A phenylalanine on a β-strand lends its aromatic ring to the binding site on the ubiquitin-like domain of DNA damage-inducible protein 1, from Cryptococcus neoformans var. neoformans serotype D. The binder is an antibody Fv. All structures and binding changes here are computed, not measured in a laboratory.

Target sequence: MRLTIIAPDSVHEHEVSPSLLIQDIINIVEATADLPPAVIVLTSDAGTPLTDPTRTLESYGLNGETATIFLTPTGPP

Starting design: VH: QVQLVQSGAEVKKPGASVKVSCKASGYTFTNYLIHWVRQAPGQGLEWMGYIAPGKGHIKYNEKFRGKATMTSDTSASTAYMELSSLRSDDTAVYYCARDTGSRFTFGYWGQGTTVTVSS VL: DIVMTQSPSTLSASVGDRVTITCKASQDIGYYLAWYQQKPGKAPKLLISDADTLQSGVPSRFSGSGSGTEFTLTISSLQPDDFATYFCQQDLNPPWTFGQGTKLEIK

The predicted pose of the binder on its target:
């Protein structure tokens, strides 16, 4: 599956399994966008918050050939 | 610094099409989304969609799917939006915008392109 | 779609007044809220992001507050330059949606 991650300052593409966990996506974003996990907020293209790091992409309905998720960094504390 | 310069005003008849341009300068064009925002006379703002130049990702607001077509030319640092099958209720100011880089909030705006559709 | 509802639609005030504009979201949007100012014939100008963070060059008489579903923009002492239309916008989920605007007029 080709996963596109859209952030305000970047667009990233990754080939991933639909069985990847949300935690795995958080780790990828931390490594590639240089963001600490505490500020990483992920939502699906349909607007669903991807808040359970133990769930798979496919359990959130992200199971097609392509999928898009949004990275919306957290605001100030 | 960051500038978005749009093409000039257009007057069109119903059924025609129009292509609005947005030339970007002062930043790396392929690093940011270009959003399109509509404002009909006396009305609020409506997000129409974005294009990610270079990568080619496009998302439309479903309200404008089939009406708007977004493209870009990375060699010219220019985004385009074409409106097809124009009707009188497509009369509006059309803005291009870039986000701030930290949020999906629009820190930089083109001057707007007025499209008037009249019989 | 997240619906943003502003009140009031029109606000009449005098120079020096303290004014408050309210924005309500149809669902919890946390702090993902921005405020814009727009003058006739001009593009919108971003004033506030993250509900309460002033953008560079925005006068300190502007402030934002709120979280979740209810937000306010406050101008502590209205100046002649502040007569404009104000919009809120949520930036949590696409489609990014705006309030319908509040026109601030001279009394």
């Amino acid at each position: 599956m080709r996963l596109t991650i859209i952030a305000p300052d970047s667009v990233h593409e990754h080939e991933v399994s639909p069985s990847l966990l949300i935690q795995d996506i958080i780790n990828i974003v931390e490594a590639t966008a240089d963001l600490p996990p505490a500020v990483i907020v992920l939502t699906s293209d349909a607007g669903t918050p991807l808040t359970d790091p133990t769930r798979t992409l496919e359990s959130y309905g992200l199971n097609g050939e392509t999928a898009t998720i949004f990275l919306t960094p957290t605001g100030p504390p | 610094q960051v500038q978005l310069v749009q093409s000039g005003a257009e007057v069109k008849k119903p059924g025609a099409s129009v292509k609005v341009s947005c030339k970007a300068s002062g930043y790396t064009f392929t690093n940011y989304l270009i959003h399109w925002v509509r404002q009909a006379p006396g009305q609020g703002l409506e997000w129409m969609g974005y294009i990610a130049p270079g990568k080619g990702h496009i998302k439309y607001n479903e309200k404008f799917r089939g009406k708007a077509t977004m493209t870009s030319d990375t060699s010219a640092s220019t985004a385009y939006m074409e409106l097809s099958s124009l009707r009188s209720d497509d009369t509006a100011v059309y803005y291009c915008a870039r986000d701030t880089g930290s949020r999906f909030t629009f820190g930089y705006w083109g001057q707007g392109t007025t499209v008037t559709v009249s019989s | 779609d997240i619906v943003m509802t502003q009140s009031p639609s029109t606000l009449s005030a005098s120079v020096g007044d303290r004014v408050t504009i309210t924005c309500k979201a149809s669902q919890d949007i946390g702090y993902y809220l921005a405020w814009y100012q727009q003058k006739p014939g001009k593009a919108p100008k971003l004033l506030i992001s993250d509900a309460d963070t002033l953008q560079s060059g925005v006068p300190s008489r502007f402030s934002g507050s709120g979280s979740g579903t209810e937000f306010t923009l406050t101008i502590s002492s209205l100046q002649p330059d502040d007569f404009a239309t104000y919009f809120c916008q949520q930036d949590l989920n696409p489609p990014w949606t705006f309030g319908q605007g509040t026109k601030l007029e001279i009394k």

H: and L: mark the binder's heavy and light chains, and target residues have no prefix. Numbering runs sequentially along each chain.

That phenylalanine, F70, initially meets H:Y50, H:K59, H:F104, L:P94 and L:W96. CDR-H3 reaches the target loops around P8 and P73, while CDR-H2 lies against T4, V11 and E13. Each round mutates the current lead, the best design so far, and is compared with it.

## Round 1

Problem: Pick the word for predicted binding with H:S102→D and H:F104→V: stronger or weaker?

Solution: Weaker. In CDR-H3, H:F104 rests against I6, A7, P8, F70 and T72, whereas H:S102 only grazes P8 and P73. Valine probably cannot span the ring's largely nonpolar patch, but the variant has no reliable pose and either mutation could contribute.

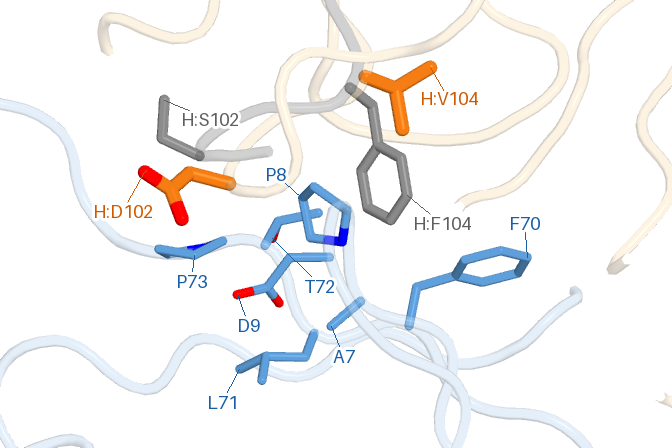
H:S102→D and H:F104→V overlaid on the earlier pose near P8, F70 and T72, with old side chains gray, new ones orange and target residues blue. Here and below, any dashes link polar atoms that lie close in one sampled model; the text counts only contacts that most of the models share.

## Round 2

Problem: In what direction, if any, would H:G101→R move predicted binding?

Solution: Downward. This CDR-H3 glycine brushes P8 and D9. Arginine could in principle pair with D9, yet the variant cannot be placed with confidence. The loop may need glycine's small size or flexibility.

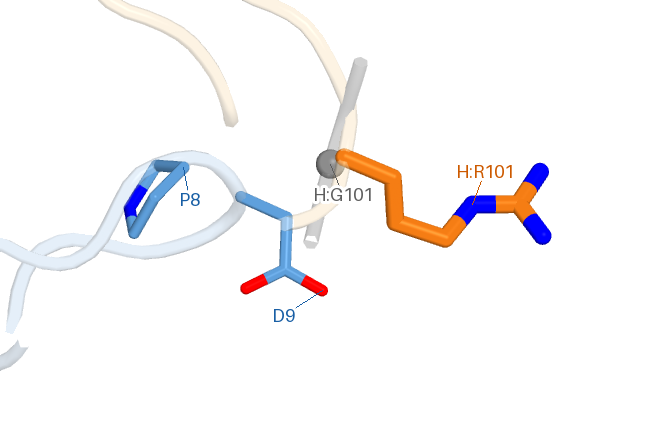
H:G101→R beside P8 and D9.

## Round 3

Problem: What is the expected binding outcome of H:R103→D with H:F104→G?

Solution: Probably diminished binding. H:R103 hydrogen-bonds to the P73 backbone and leans on T74. Aspartate's side chain cannot donate that bond, and glycine removes the neighboring ring. Both losses are plausible causes, though the new contacts are uncertain.

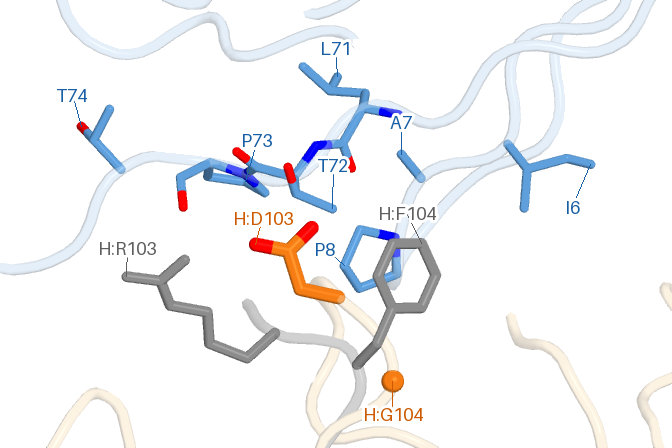
H:R103→D and H:F104→G overlaid on the earlier pose near I6, P8, P73 and T74.

## Round 4

Problem: Are H:H57→R and H:R103→Y predicted to make this binder stickier?

Solution: No, less sticky. H:H57 in CDR-H2 touches T4 and hydrogen-bonds to E13, while H:R103 bonds to the P73 backbone. The replacements may disturb either polar contact, but no dependable pose shows which.

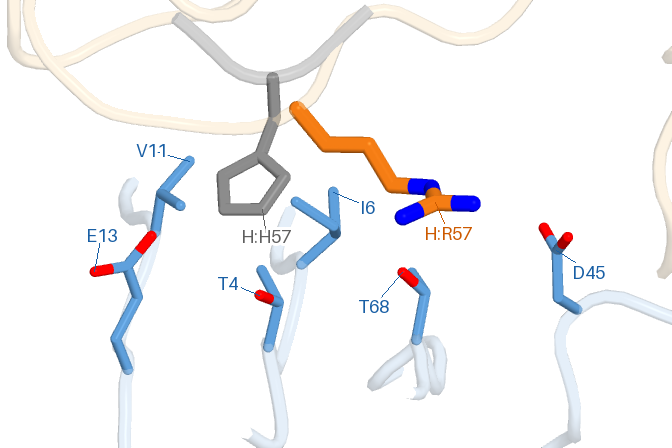
H:H57→R overlaid on the earlier pose near T4, E13 and T68.

## Round 5

Problem: At your best estimate, does H:G101→R with H:S102→G strengthen, weaken or preserve binding?

Solution: Weakens, by the computed estimate. Both original residues only skim the target near P8, and the variant's placement is unresolved. A glycine next door apparently does not make up for arginine at H:101.

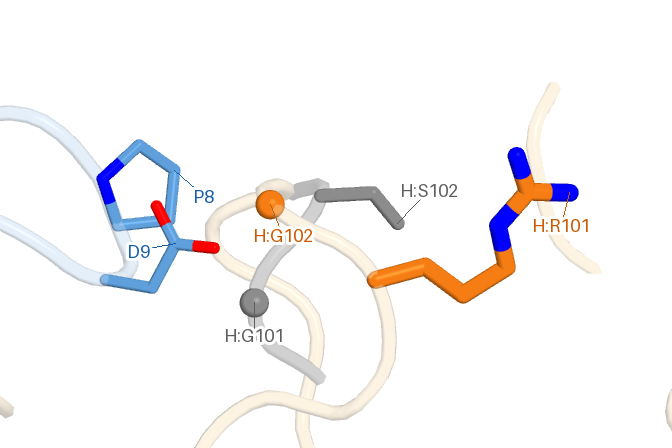
H:G101→R and H:S102→G beside P8 and D9.

## Round 6

Problem: Which word fits predicted binding with H:D99→Y and H:F104→R: stronger or weaker?

Solution: Weaker. H:D99 in CDR-H3 lies against P8, as does H:F104. No trustworthy pose emerges. Putting a charge in place of the nonpolar ring is a likely cost, and tyrosine's own effect cannot be separated from it.

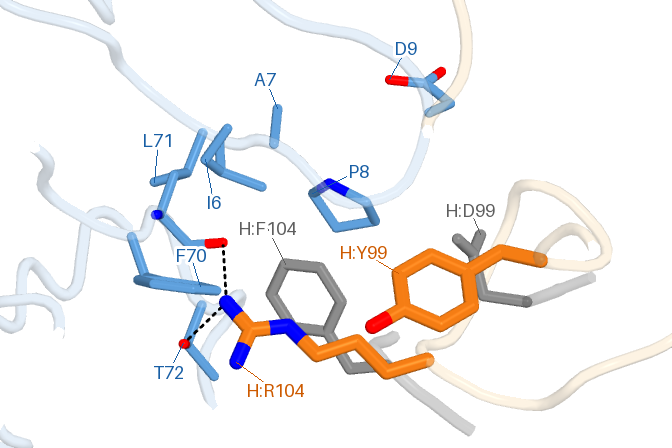
H:D99→Y and H:F104→R near I6, P8 and F70.

## Round 7

Problem: Which way, if any, would H:K55→D and H:H57→T move modelled binding?

Solution: Downward. In CDR-H2, H:K55 contacts V11, and H:H57 contacts T4 and E13. Aspartate may repel E13, and threonine may be too short to reach it, though the variant's geometry is too uncertain to tell.

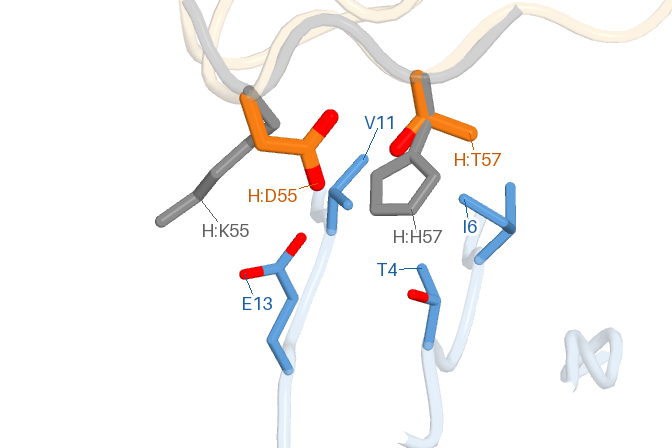
H:K55→D and H:H57→T overlaid on the earlier pose near T4, V11 and E13.

## Round 8

Problem: What binding outcome is expected from H:R103→E with L:L92→H?

Solution: Probably diminished binding. Glutamate cannot supply arginine's hydrogen bond to the P73 backbone, whereas L:L92 in CDR-L3 has only faint contact with T43 and T72 to lose. That casts suspicion on the charge reversal, without a reliable pose to confirm it. The starting design remains the current lead.

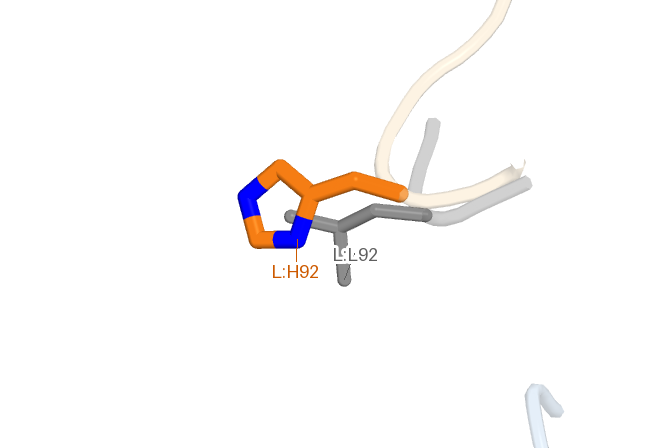
L:L92→H overlaid on the earlier pose, with no target residue close enough to draw.

## Round 9

Problem: Do L:L92→T and L:N93→H make the modelled binder stickier?

Solution: Yes, stickier in the prediction, and both mutations enter the current lead. Local contacts do not explain the gain: L:T92 still grazes T43 and T72, and L:H93 sits against G47 as asparagine does.

Elsewhere, H:N31 gains a backbone-to-backbone hydrogen bond with S10, H:Y32 meets P8, and H:A52 meets V11. H:H57 loses T4 and E13, and L:Y32 loses its bond to the T72 backbone.

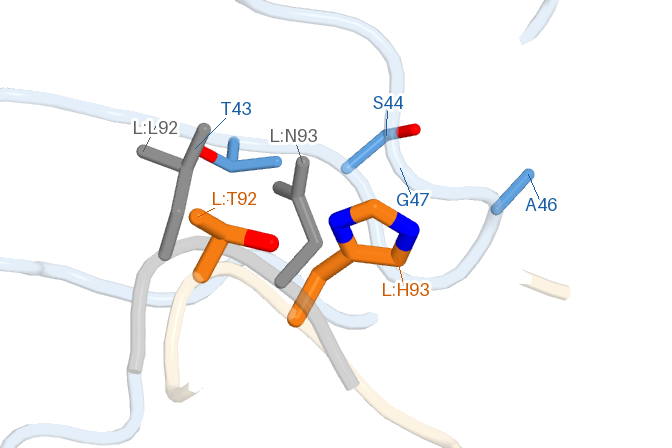
L:L92→T and L:N93→H near T43, S44, A46 and G47.

## Round 10

Problem: Would you estimate that L:T92→L strengthens, weakens or preserves binding?

Solution: Preserves it, by the computed estimate. Either side chain only skims T43 and T72, and added contacts elsewhere, including a hydrogen bond from H:H57 to T68, bring no clear benefit. Since this variant differs from the start only by L:N93→H, histidine appears responsible for the previous gain. The current lead keeps L:T92.

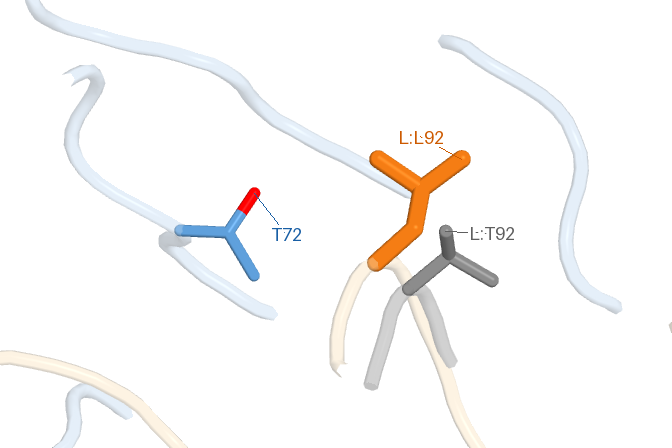
L:T92→L beside T72.

## Round 11

Problem: Choose the word for predicted binding with H:G101→R and L:T92→L: stronger or weaker?

Solution: Weaker. Arginine now rests against D9 and L:H93 adds T43, but H:A52 loses V11. Leucine still only brushes the target and is about neutral alone, so arginine is the likely cause despite its new contact.

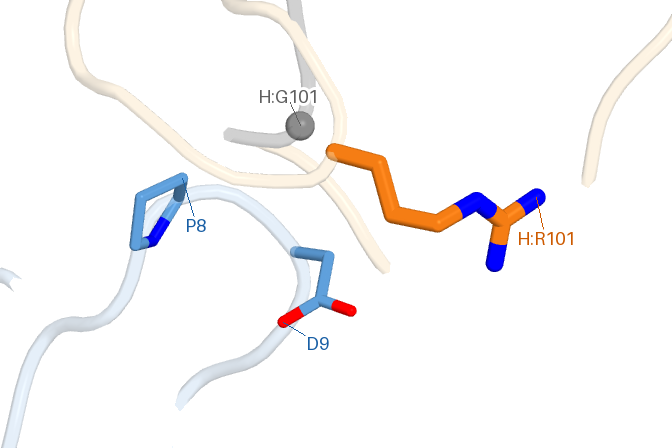
H:G101→R beside P8 and D9.

## Round 12

Problem: In what direction, if any, would H:G101→R with L:H93→N move predicted binding?

Solution: Sharply downward. The glycine near P8 and D9 and the histidine on G47 are both gone, and no convincing pose remains. The drop exceeds that of round 11, which suggests again that L:H93 matters.

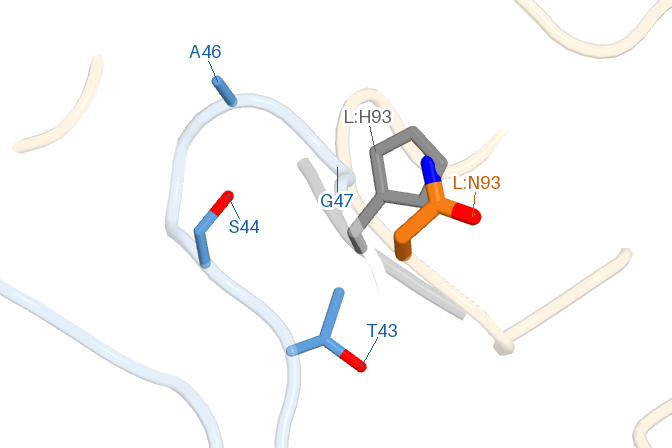
L:H93→N near T43, S44, A46 and G47.

## Round 13

Problem: What is the expected binding outcome of H:D99→W?

Solution: Probably much improved binding, and H:W99 joins the current lead. Aspartate contacts only P8, whereas tryptophan covers I6 as well. A broad ring likely suits these nonpolar side chains better than a carboxylate, which is costly to shield from water.

H:F104 gives up I6 and A7, while H:L33 gains V11, H:H57 regains T4, and H:R103 settles against P73. In hindsight, the loss in round 6 more likely reflects H:F104→R than an aromatic at H:99.

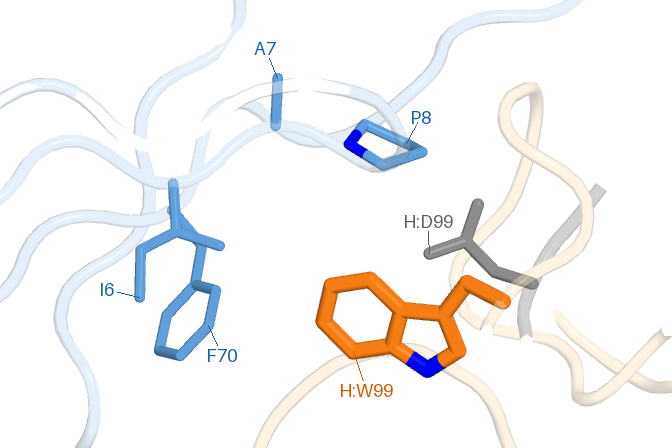
H:D99→W near I6, A7, P8 and F70.

## Round 14

Problem: Is H:K55→N predicted to make this binder stickier?

Solution: No, less sticky. Lysine lies along both V11 and E13. Asparagine keeps E13 and hydrogen-bonds to it but leaves V11, while H:H57 gains a bond to T68. Lysine's reach and positive charge seem worth more than these new bonds.

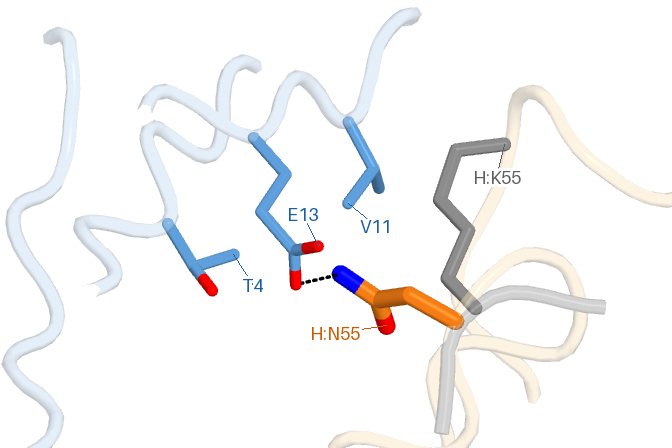
H:K55→N near T4, V11 and E13.

## Round 15

Problem: What is your best estimate: does H:F104→E strengthen, weaken or preserve binding?

Solution: Weakens it greatly, by the computed estimate. Phenylalanine nestles among P8, F70, T72 and P73, while glutamate finds no lasting contact. The binder shifts, moving H:L33 from V11 to P8 and D9 and breaking the bond between H:N31 and S10. This single mutation supports the inference that the patch prefers a large nonpolar ring.

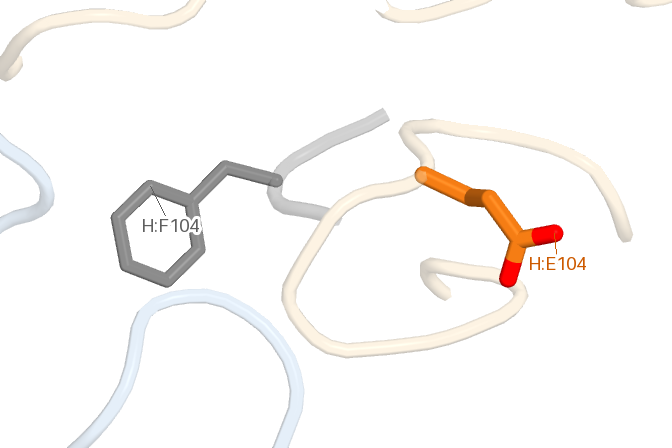
H:F104→E with the old binder overlaid on the new pose and no target residue close enough to draw.

## Round 16

Problem: Pick the word for the H:A52→W variant's predicted binding: stronger or weaker?

Solution: Far weaker. In the current lead, this CDR-H2 alanine only grazes V11. Tryptophan reaches T4, V11, H12 and E13, but H:N31 loses its S10 bond, H:K55 leaves V11, and H:R103 loses its packing against P73. The bulky ring may wedge other parts of the interface apart.

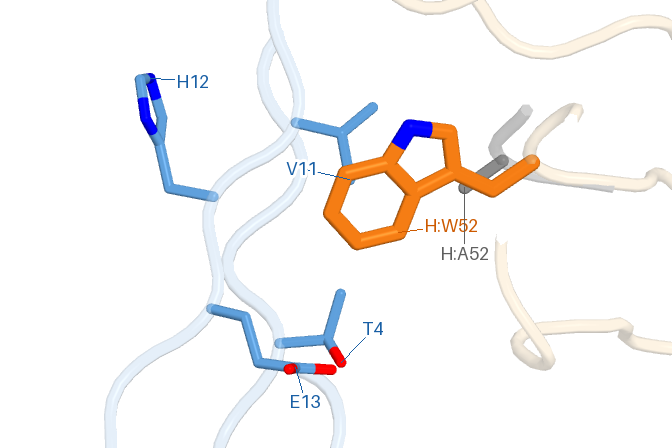
H:A52→W near target residues T4, V11, H12 and E13.

## Round 17

Problem: Which way, if any, would H:N31→Y with L:P94→I move predicted binding?

Solution: Steeply downward. In CDR-H1, tyrosine only brushes D9, S10 and V11, and the backbone bond to S10 disappears, perhaps because the larger side chain displaces the loop. In CDR-L3, isoleucine keeps proline's contact with D45 but loses F70. Either mutation could account for the drop.

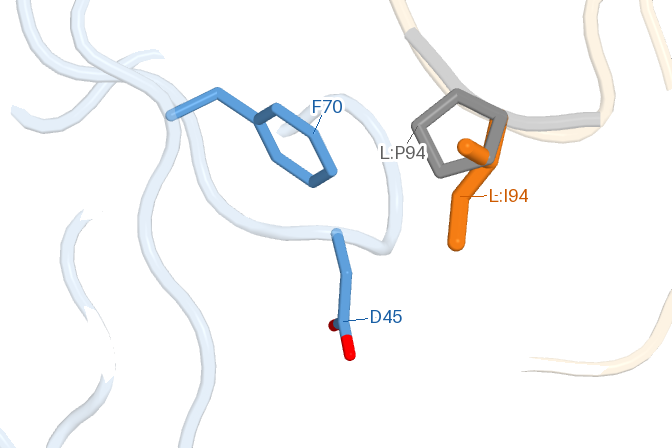
L:P94→I beside D45 and F70.

## What this target wants

The best design comes from round 13. It carries H:D99→W, L:L92→T and L:N93→H, has a confidently modelled interface, and is predicted to bind far better than the start.

Final design: VH: QVQLVQSGAEVKKPGASVKVSCKASGYTFTNYLIHWVRQAPGQGLEWMGYIAPGKGHIKYNEKFRGKATMTSDTSASTAYMELSSLRSDDTAVYYCARWTGSRFTFGYWGQGTTVTVSS VL: DIVMTQSPSTLSASVGDRVTITCKASQDIGYYLAWYQQKPGKAPKLLISDADTLQSGVPSRFSGSGSGTEFTLTISSLQPDDFATYFCQQDTHPPWTFGQGTKLEIK

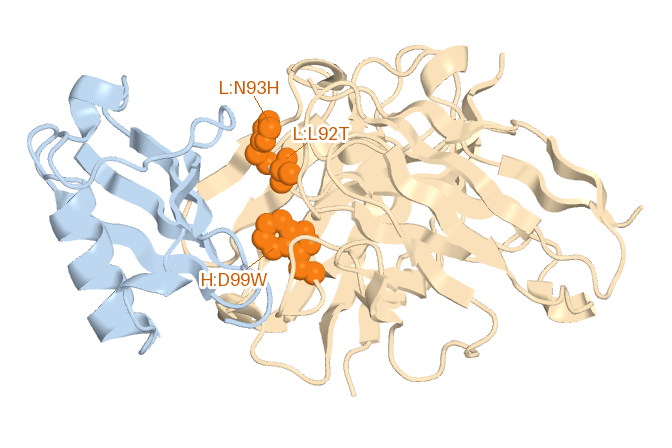
The whole final complex, with the target pale blue, the binder pale orange and the side chains that differ from the start as orange spheres.

The predictions favor an aromatic core over I6, P8 and F70. Tryptophan at H:99 and phenylalanine at H:104 have the clearest support, with H:L33, H:Y50, L:P94 and L:W96 completing the modelled packing.

Around that core, they favor histidine at L:93 against G47 and a long, positive side chain at H:55 across V11 and E13. L:92 accepts leucine or threonine. The modelled polar anchors, none tested alone, include the H:N31 backbone bond to S10, the H:K59 salt bridge with D45, and bonds from H:R103 and L:Y32 to the backbones of T74 and P73, respectively.

The predictions also favor keeping H:A52 and H:G101 small and avoiding charged or smaller replacements for H:F104. Added bulk appears useful where it covers the nonpolar patch at I6 and P8, and costly where it disturbs the surrounding contacts.